Side-chain swaps in a minibinder against a PX domain-containing protein

Target, a PX domain-containing protein from Actinopteri: MPMPRQLRDESDFDQLPHNIPISATIADIEEKKGFIDYFLFVIEVRTKGGGKYLIYRRYRDYFNLHQMLESRYSPEDPERPGPNTCTMPSLPGKIFLGNKREIAESRIPELNTYMKRLLGLPTWLLLDEALQMFFYQTEQDRQHQPRALRRLRPPHPKSVSTPPTLHTY

Starting minibinder: EIYTKEEMKIIDKNEIEGEKVLKQKGLSGAEKAIAFINSISPEDMDIILNNPKLLKLFIEFIKKLLSQ

Modelled complex:
């Protein structure tokens, strides 16, 4: 009896390292001064092993990741894809410079969907170095001064009362 | 506010050098502006000066540095 595809996918996932990202959600945005002022998206990443950490990415980081993934994995012929190819999820919009907060906030749902679709790609793709570099916490991320993390979430009646328990795990 | 790939290469370099200059302590605004200008290659400066969109970004950043 040939193995079902779903059974193989579950086995491949179980073999992945515990630090593999499985979800990512934008929890806040922060204004940053620079050559051109911009907004950083504050992203909460959860891992297979139950870990949780923050990363800080701007819209251009998504654009650069997307370009790299498409270059590596998009099939030359979409109707006849090769074995090492995969159609990437769409990344909406173009790079806008001189951001207003309203524009950055309007992108949050689209970027959350994009990240969800990226982390739902086949397991062999989750080991791609570009995905790892985007979703893994960097030294720059660890050096970033923490901010209030709850500004963008709607009031959540269950979660407000126990933040220290989550931090001490 | 849409930029070509070639324009974005220059903007990326300017953002890297601009961040370094903004972090410098002990420099006046004029000293920061000079350091930023000196970080730009003559070839890139030529492109910036002949491209109105890039020139606008450059001038706005220089004004920001001088107002420090």
């Amino acid at each position: 009896m040939p193995m079902p595809r779903q059974l193989r996918d579950e086995s491949d996932f179980d073999q992945l390292p515990h630090n593999i990202p499985i979800s990512a959600t934008i929890a806040d945005i922060e204004e940053k001064k620079g050559f051109i002022d911009y907004f950083l998206f504050v992203i909460e990443v959860r891992t297979k092993g139950g870990g949780k950490y923050l990363i800080y990415r701007r819209y251009r980081d998504y654009f650069n990741l997307h370009q790299m993934l498409e270059s590596r994995y998009s099939p030359e012929d979409p109707e006849r894809p090769g074995p090492n190819t995969c159609t990437m999820p769409s990344l909406p919009g173009k790079i806008f410079l001189g951001n207003k907060r309203e524009i950055a906030e309007s992108r949050i749902p689209e970027l959350n969907t994009y990240m969800k679709r990226l982390l739902g790609l086949p397991t062999w793709l989750l080991l791609d170095e570009a995905l790892q570099m985007f979703f893994y916490q960097t030294e720059q991320d660890r050096q970033h001064q923490p901010r209030a993390l709850r500004r963008l979430r709607p009031p959540h009646p269950k979660s407000v009362s126990t933040p220290p328990t989550l931090h001490t795990y | 506010e849409i930029y070509t790939k070639e324009e974005m290469k220059i903007i990326d370099k300017n953002e890297i050098e601009g961040e370094k200059v903004l972090k410098q302590k002990g420099l006046s605004g004029a000293e920061k502006a000079i350091a930023f200008i000196n970080s730009i290659s003559p070839e890139d400066m030529d492109i910036i000066l002949n491209n109105p969109k890039l020139l606008k970004l450059f001038i706005e950043f220089i004004k920001k540095l001088l107002s420090q």

All structures and effects described here were predicted by computer, and none was tested in the laboratory.

1. Swapping K to I at binder position 5 left predicted binding about as good as that of the parent sequence, meaning the best design so far. In helix 1, K5 had only grazed target Q67, and isoleucine found no lasting contact, so there was probably little to lose. The swap was not kept.

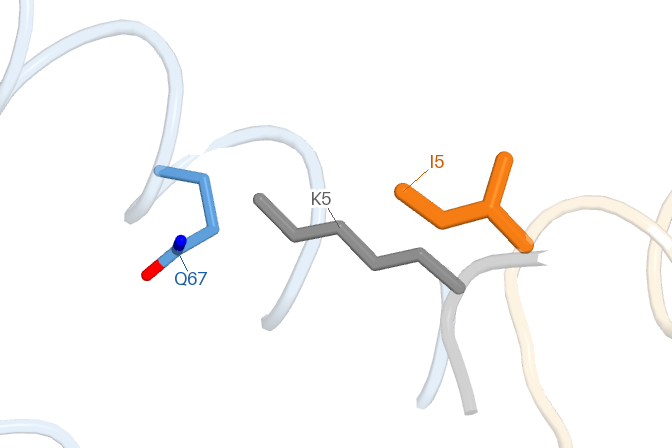
K to I at position 5 near target Q67, with the old side chain in gray, the new one in orange and the target residue in blue. The close-ups each come from a single predicted structure, whose polar contacts are dashed; some don't hold up in repeat predictions, and the text doesn't count them.

2. Here is what D to E at position 12 did: it raised predicted affinity. D12, in helix 1, had rested against target R60 and formed a salt bridge with it, whereas the longer glutamate only brushed that arginine. These contacts did not explain the gain. E12 entered the parent sequence.

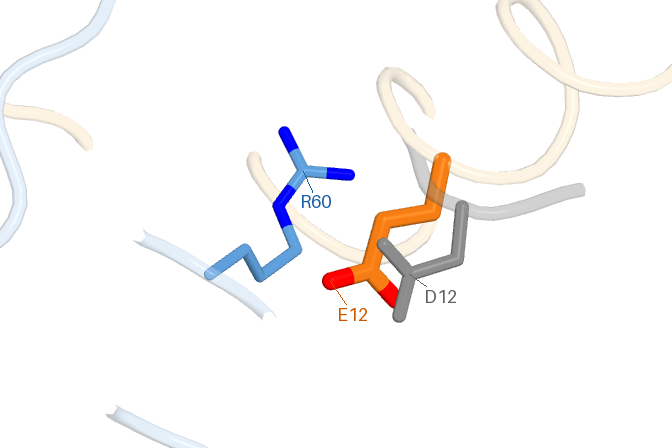
D to E at position 12, beside target R60.

3. This step combined M to Y at position 8 with E to S at position 12, and modelled binding improved. M8 had touched target L97, while tyrosine reached from helix 1 to target Y59, F63, I95 and L97, a largely hydrophobic patch suited to an aromatic ring. S12 settled against target R60. The binder also shifted: its Y3 gained a backbone-to-backbone hydrogen bond with target I95, and its K5 and K9 met target F63. Meanwhile, binder N14 and L57 lost their packing with target F35, and binder L22 left target G34. This comparison could not divide the credit, and both swaps were carried forward.

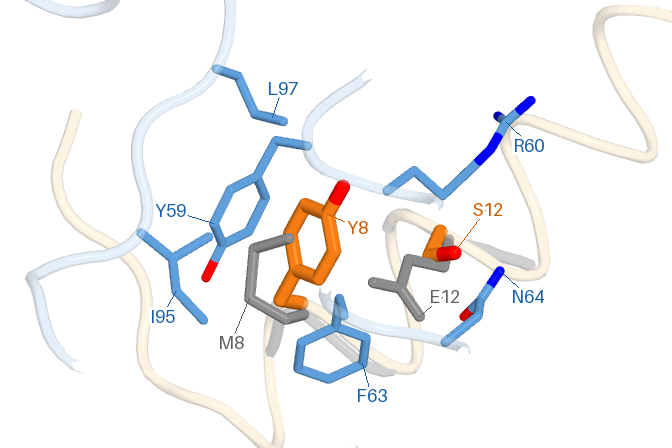
M to Y at position 8 and E to S at position 12, with the old binder overlaid on the new pose, among target Y59, R60, F63, N64, I95 and L97.

4. Swapping E to L at position 15 left a far weaker predicted binder. From helix 1, E15 had formed salt bridges with target R58 and R60 and leaned on target I36. With leucine, the binder could not be placed reliably, plausibly because a hydrocarbon side chain offered the arginines no opposite charge. The parent sequence kept E15.

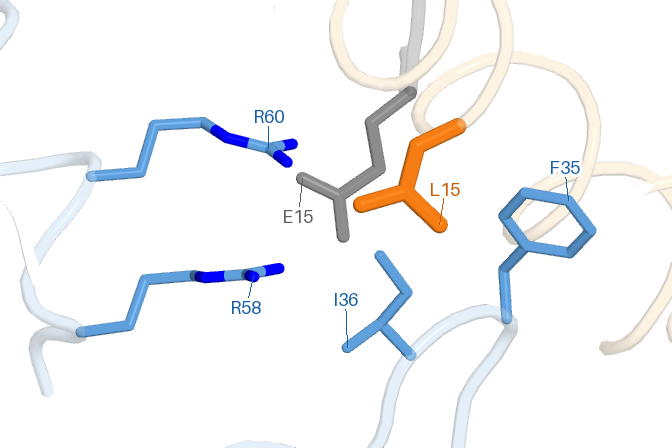
E to L at position 15, with target F35, I36, R58 and R60.

5. Together, L to I at position 57 and K to R at position 64, both in helix 4, lowered computed affinity. Position 57 traded its contact with target L97 for target F35 and I36. K64 had lain against target F35 and hydrogen-bonded to the backbone of both G34 and F35, but arginine retained only the bond to G34. Binder E15 also lost its contact with target I36. A looser grip on this target loop may have been the cause, though neither swap was tried alone. Both were dropped.

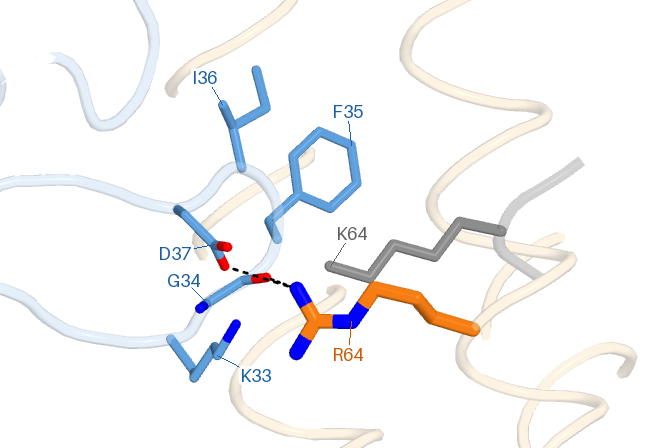
K to R at position 64, beside target K33, G34, F35, I36 and D37.

6. The swap in this step was E to Y at position 15, and predicted binding worsened greatly. No trustworthy arrangement of the complex emerged. Tyrosine can form hydrogen bonds and stack against arginine, but its bulky, neutral ring apparently could not replace the salt bridges to target R58 and R60. E15 stayed.

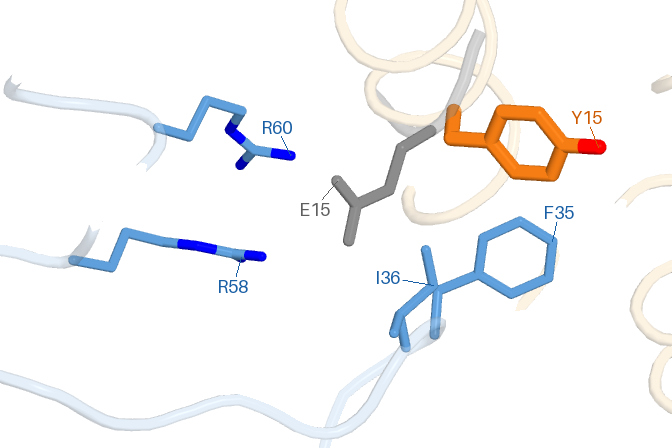
E to Y at position 15, overlaid on the parent's pose, with target F35, I36, R58 and R60.

7. Swapping E to K at position 15 made the binder much weaker in the prediction and left its placement uncertain. Lysine put a positive charge where a negative one had paired with target R58 and R60, so repulsion probably compounded the loss of the salt bridges. The parent sequence was unchanged.

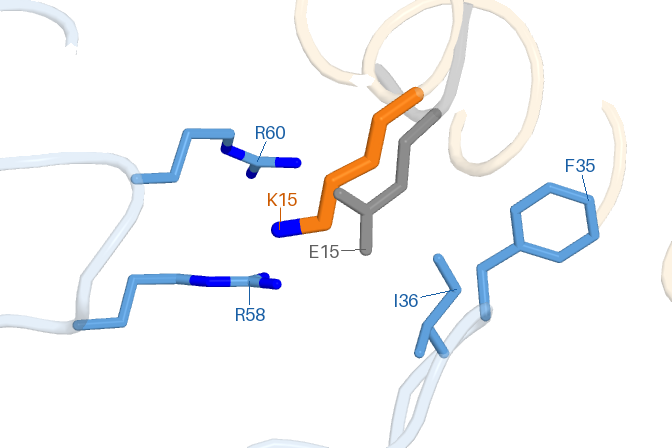
E to K at position 15, overlaid on the parent's pose, with target F35, I36, R58 and R60.

8. Here is what Y to M at position 8 and K to P at position 25 did: they sharply lowered expected affinity. No dependable binding mode was found. Y8 had covered target Y59, F63, I95 and L97, whereas K25, in a binder loop, had made no consistent contact. Losing the ring was the likelier cause, but proline restricts the backbone and could have disturbed the loop. Neither swap was retained.

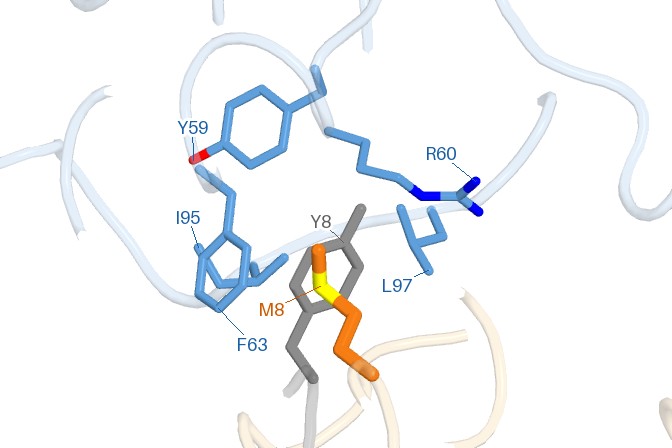
Y to M at position 8, among target Y59, R60, F63, I95 and L97.

9. This step concerned E to D at position 15, and computed binding improved. Aspartate, shorter by one carbon, preserved the salt bridges to target R58 and R60 and the packing against I36, and added a hydrogen bond to the I36 backbone. Binder E19 exchanged its own salt bridges with those arginines for a hydrogen bond to the backbone of target F35. The shorter acid seemed to fit helix 1 more snugly against the target loop while keeping the charge. D15 joined the parent sequence.

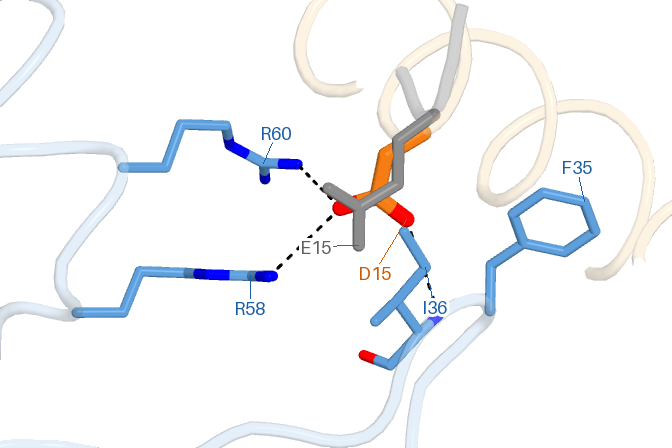
E to D at position 15, with target F35, I36, R58 and R60.

10. Swapping Y to M at position 8, now on its own, left a far weaker predicted binder with no well-defined position on the target. The proline of step 8 was therefore not needed for a large loss. Flexible methionine presumably could not span target Y59, F63, I95 and L97 as the ring had, which also suggested that tyrosine had contributed in step 3. Y8 was kept.

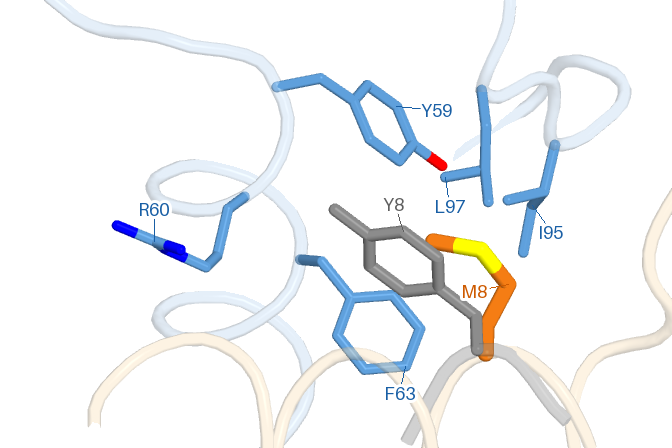
Y to M at position 8, overlaid on the parent's pose, among target Y59, R60, F63, I95 and L97.

11. The effect of G to M at position 18 was a steep fall in modelled affinity. This helix 1 glycine had scarcely reached target F35, while methionine pressed against both F35 and I36. Binder S12 gained a hydrogen bond to target N64, and binder E19 returned to its salt bridges with target R58 and R60. However, both hydrogen bonds to the target backbone gained in step 9 disappeared, as did the packing of binder D15 against target I36. The added bulk may have wedged the helix away from the loop. The parent sequence kept glycine.

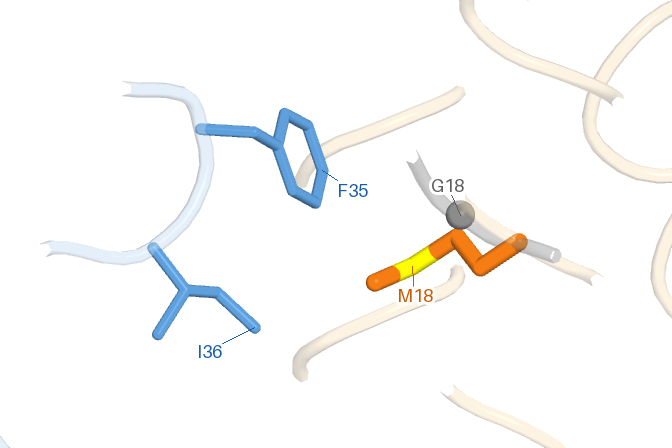
G to M at position 18, beside target F35 and I36.

12. This step paired D to I at position 15 with E to W at position 19, and predicted binding worsened severely. The complex could not be modelled with confidence. Isoleucine could reproduce neither the salt bridges to target R58 and R60 nor the hydrogen bond to I36, and tryptophan replaced the acid that had bonded to the target F35 backbone. Earlier steps pointed to position 15, but the share of each swap remained unknown. Both were discarded.

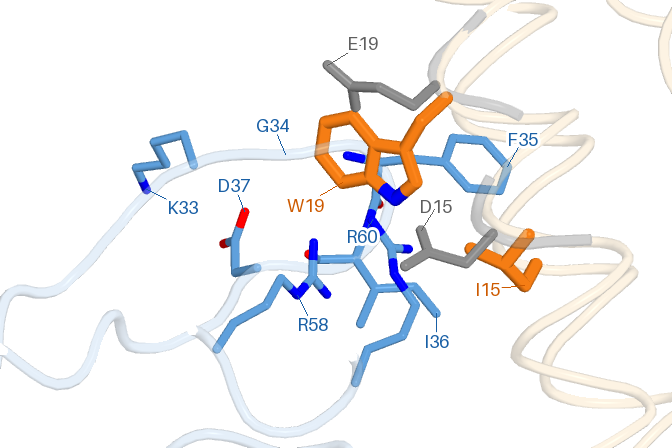
D to I at position 15 and E to W at position 19, overlaid on the parent's pose, with target K33 through D37, R58 and R60.

13. Swapping I to E at position 2 left the binder far weaker by prediction, without a credible bound arrangement. I2, in the binder's opening loop, had lain against target K94 and F96. Glutamate might have paired with the lysine, but the cost of placing a charge beside the phenylalanine ring may have outweighed any attraction. I2 remained.

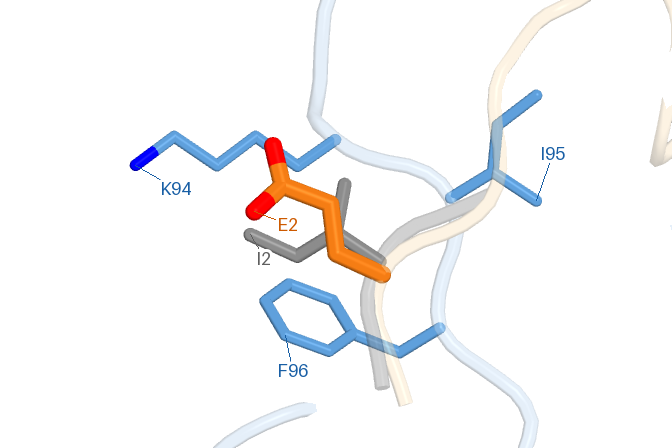
I to E at position 2, overlaid on the parent's pose, beside target K94, I95 and F96.

14. Here is what Y to L at position 8 did: it greatly lowered computed affinity. As with methionine, the binder's placement became unreliable. Hydrophobicity alone appeared insufficient for target Y59, F63, I95 and L97, which probably called for the reach and flat face of tyrosine. The swap was set aside.

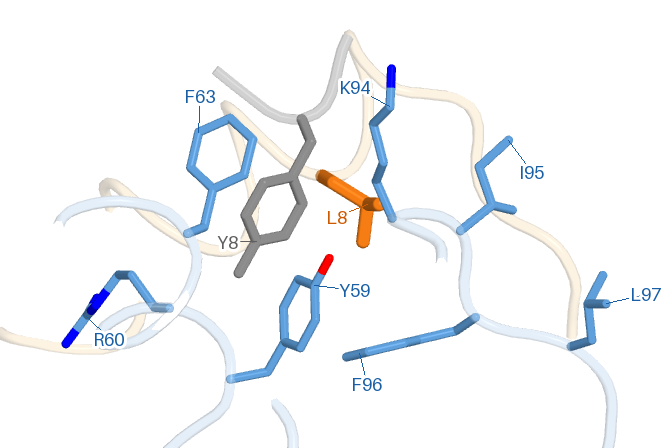
Y to L at position 8, among target Y59, R60, F63 and K94 through L97.

15. The swap in this step was N to L at position 14, and modelled binding improved. Both side chains only skimmed target F35, so the contacts offered no explanation. Leucine favors helices more than asparagine does and may have steadied helix 1 next to D15. L14 was adopted into the parent sequence.

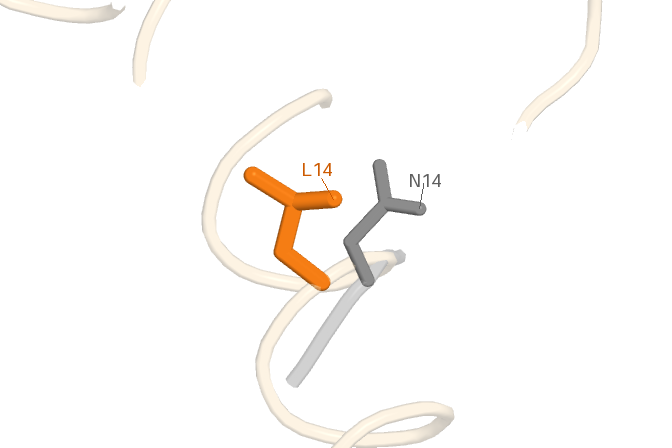
N to L at position 14, with no target residue near enough to be drawn.

16. Swapping I to A at position 2 left an about equally good predicted binder. Alanine still touched target F96 but no longer K94, and binder Y3 lost its packing against target I95. Read alongside step 13, this suggested that position 2 tolerated a smaller side chain much better than a negative charge. The parent sequence retained I2.

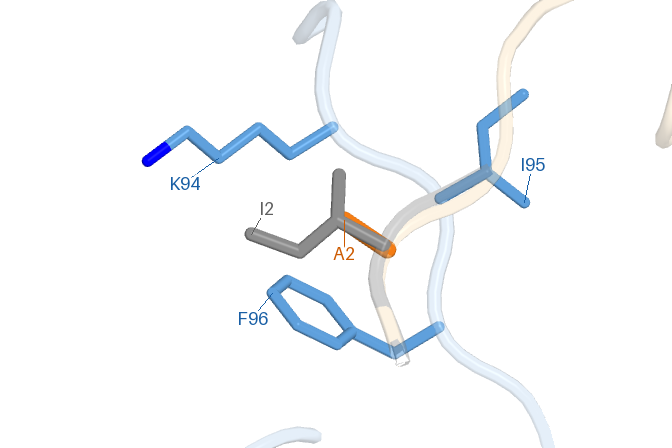
I to A at position 2, beside target K94, I95 and F96.

The best design came from step 15. It differed from the start by Y8, S12, L14 and D15, all in helix 1, and was predicted to bind far better, with a confidently modelled interface.

Final minibinder: EIYTKEEYKIISKLDIEGEKVLKQKGLSGAEKAIAFINSISPEDMDIILNNPKLLKLFIEFIKKLLSQ

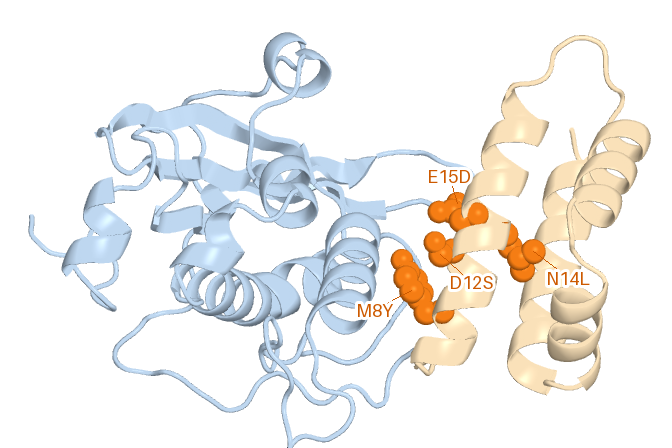
The whole final complex, with the target in pale blue, the binder in pale orange and the side chains that differ from the start as orange spheres.

Overall, the predictions favored a binder with two anchors on helix 1. One was tyrosine at position 8, set against target Y59, R60, F63, I95 and L97. The other was an acid at position 15, preferably aspartate, pairing with target R58 and R60 and hydrogen-bonding to the I36 backbone. Around them, the predictions favored glycine over methionine at 18, leucine over asparagine at 14, and a nonpolar residue at 2 beside target F96. Binder Y3 and E19 supplied hydrogen bonds to the target backbone, though neither was swapped alone, and S12 was only introduced together with Y8. The swaps to avoid, by these predictions, were an aliphatic side chain at 8, a neutral or positive one at 15, bulk at 18, a negative charge at 2, and the combination of I57 and R64.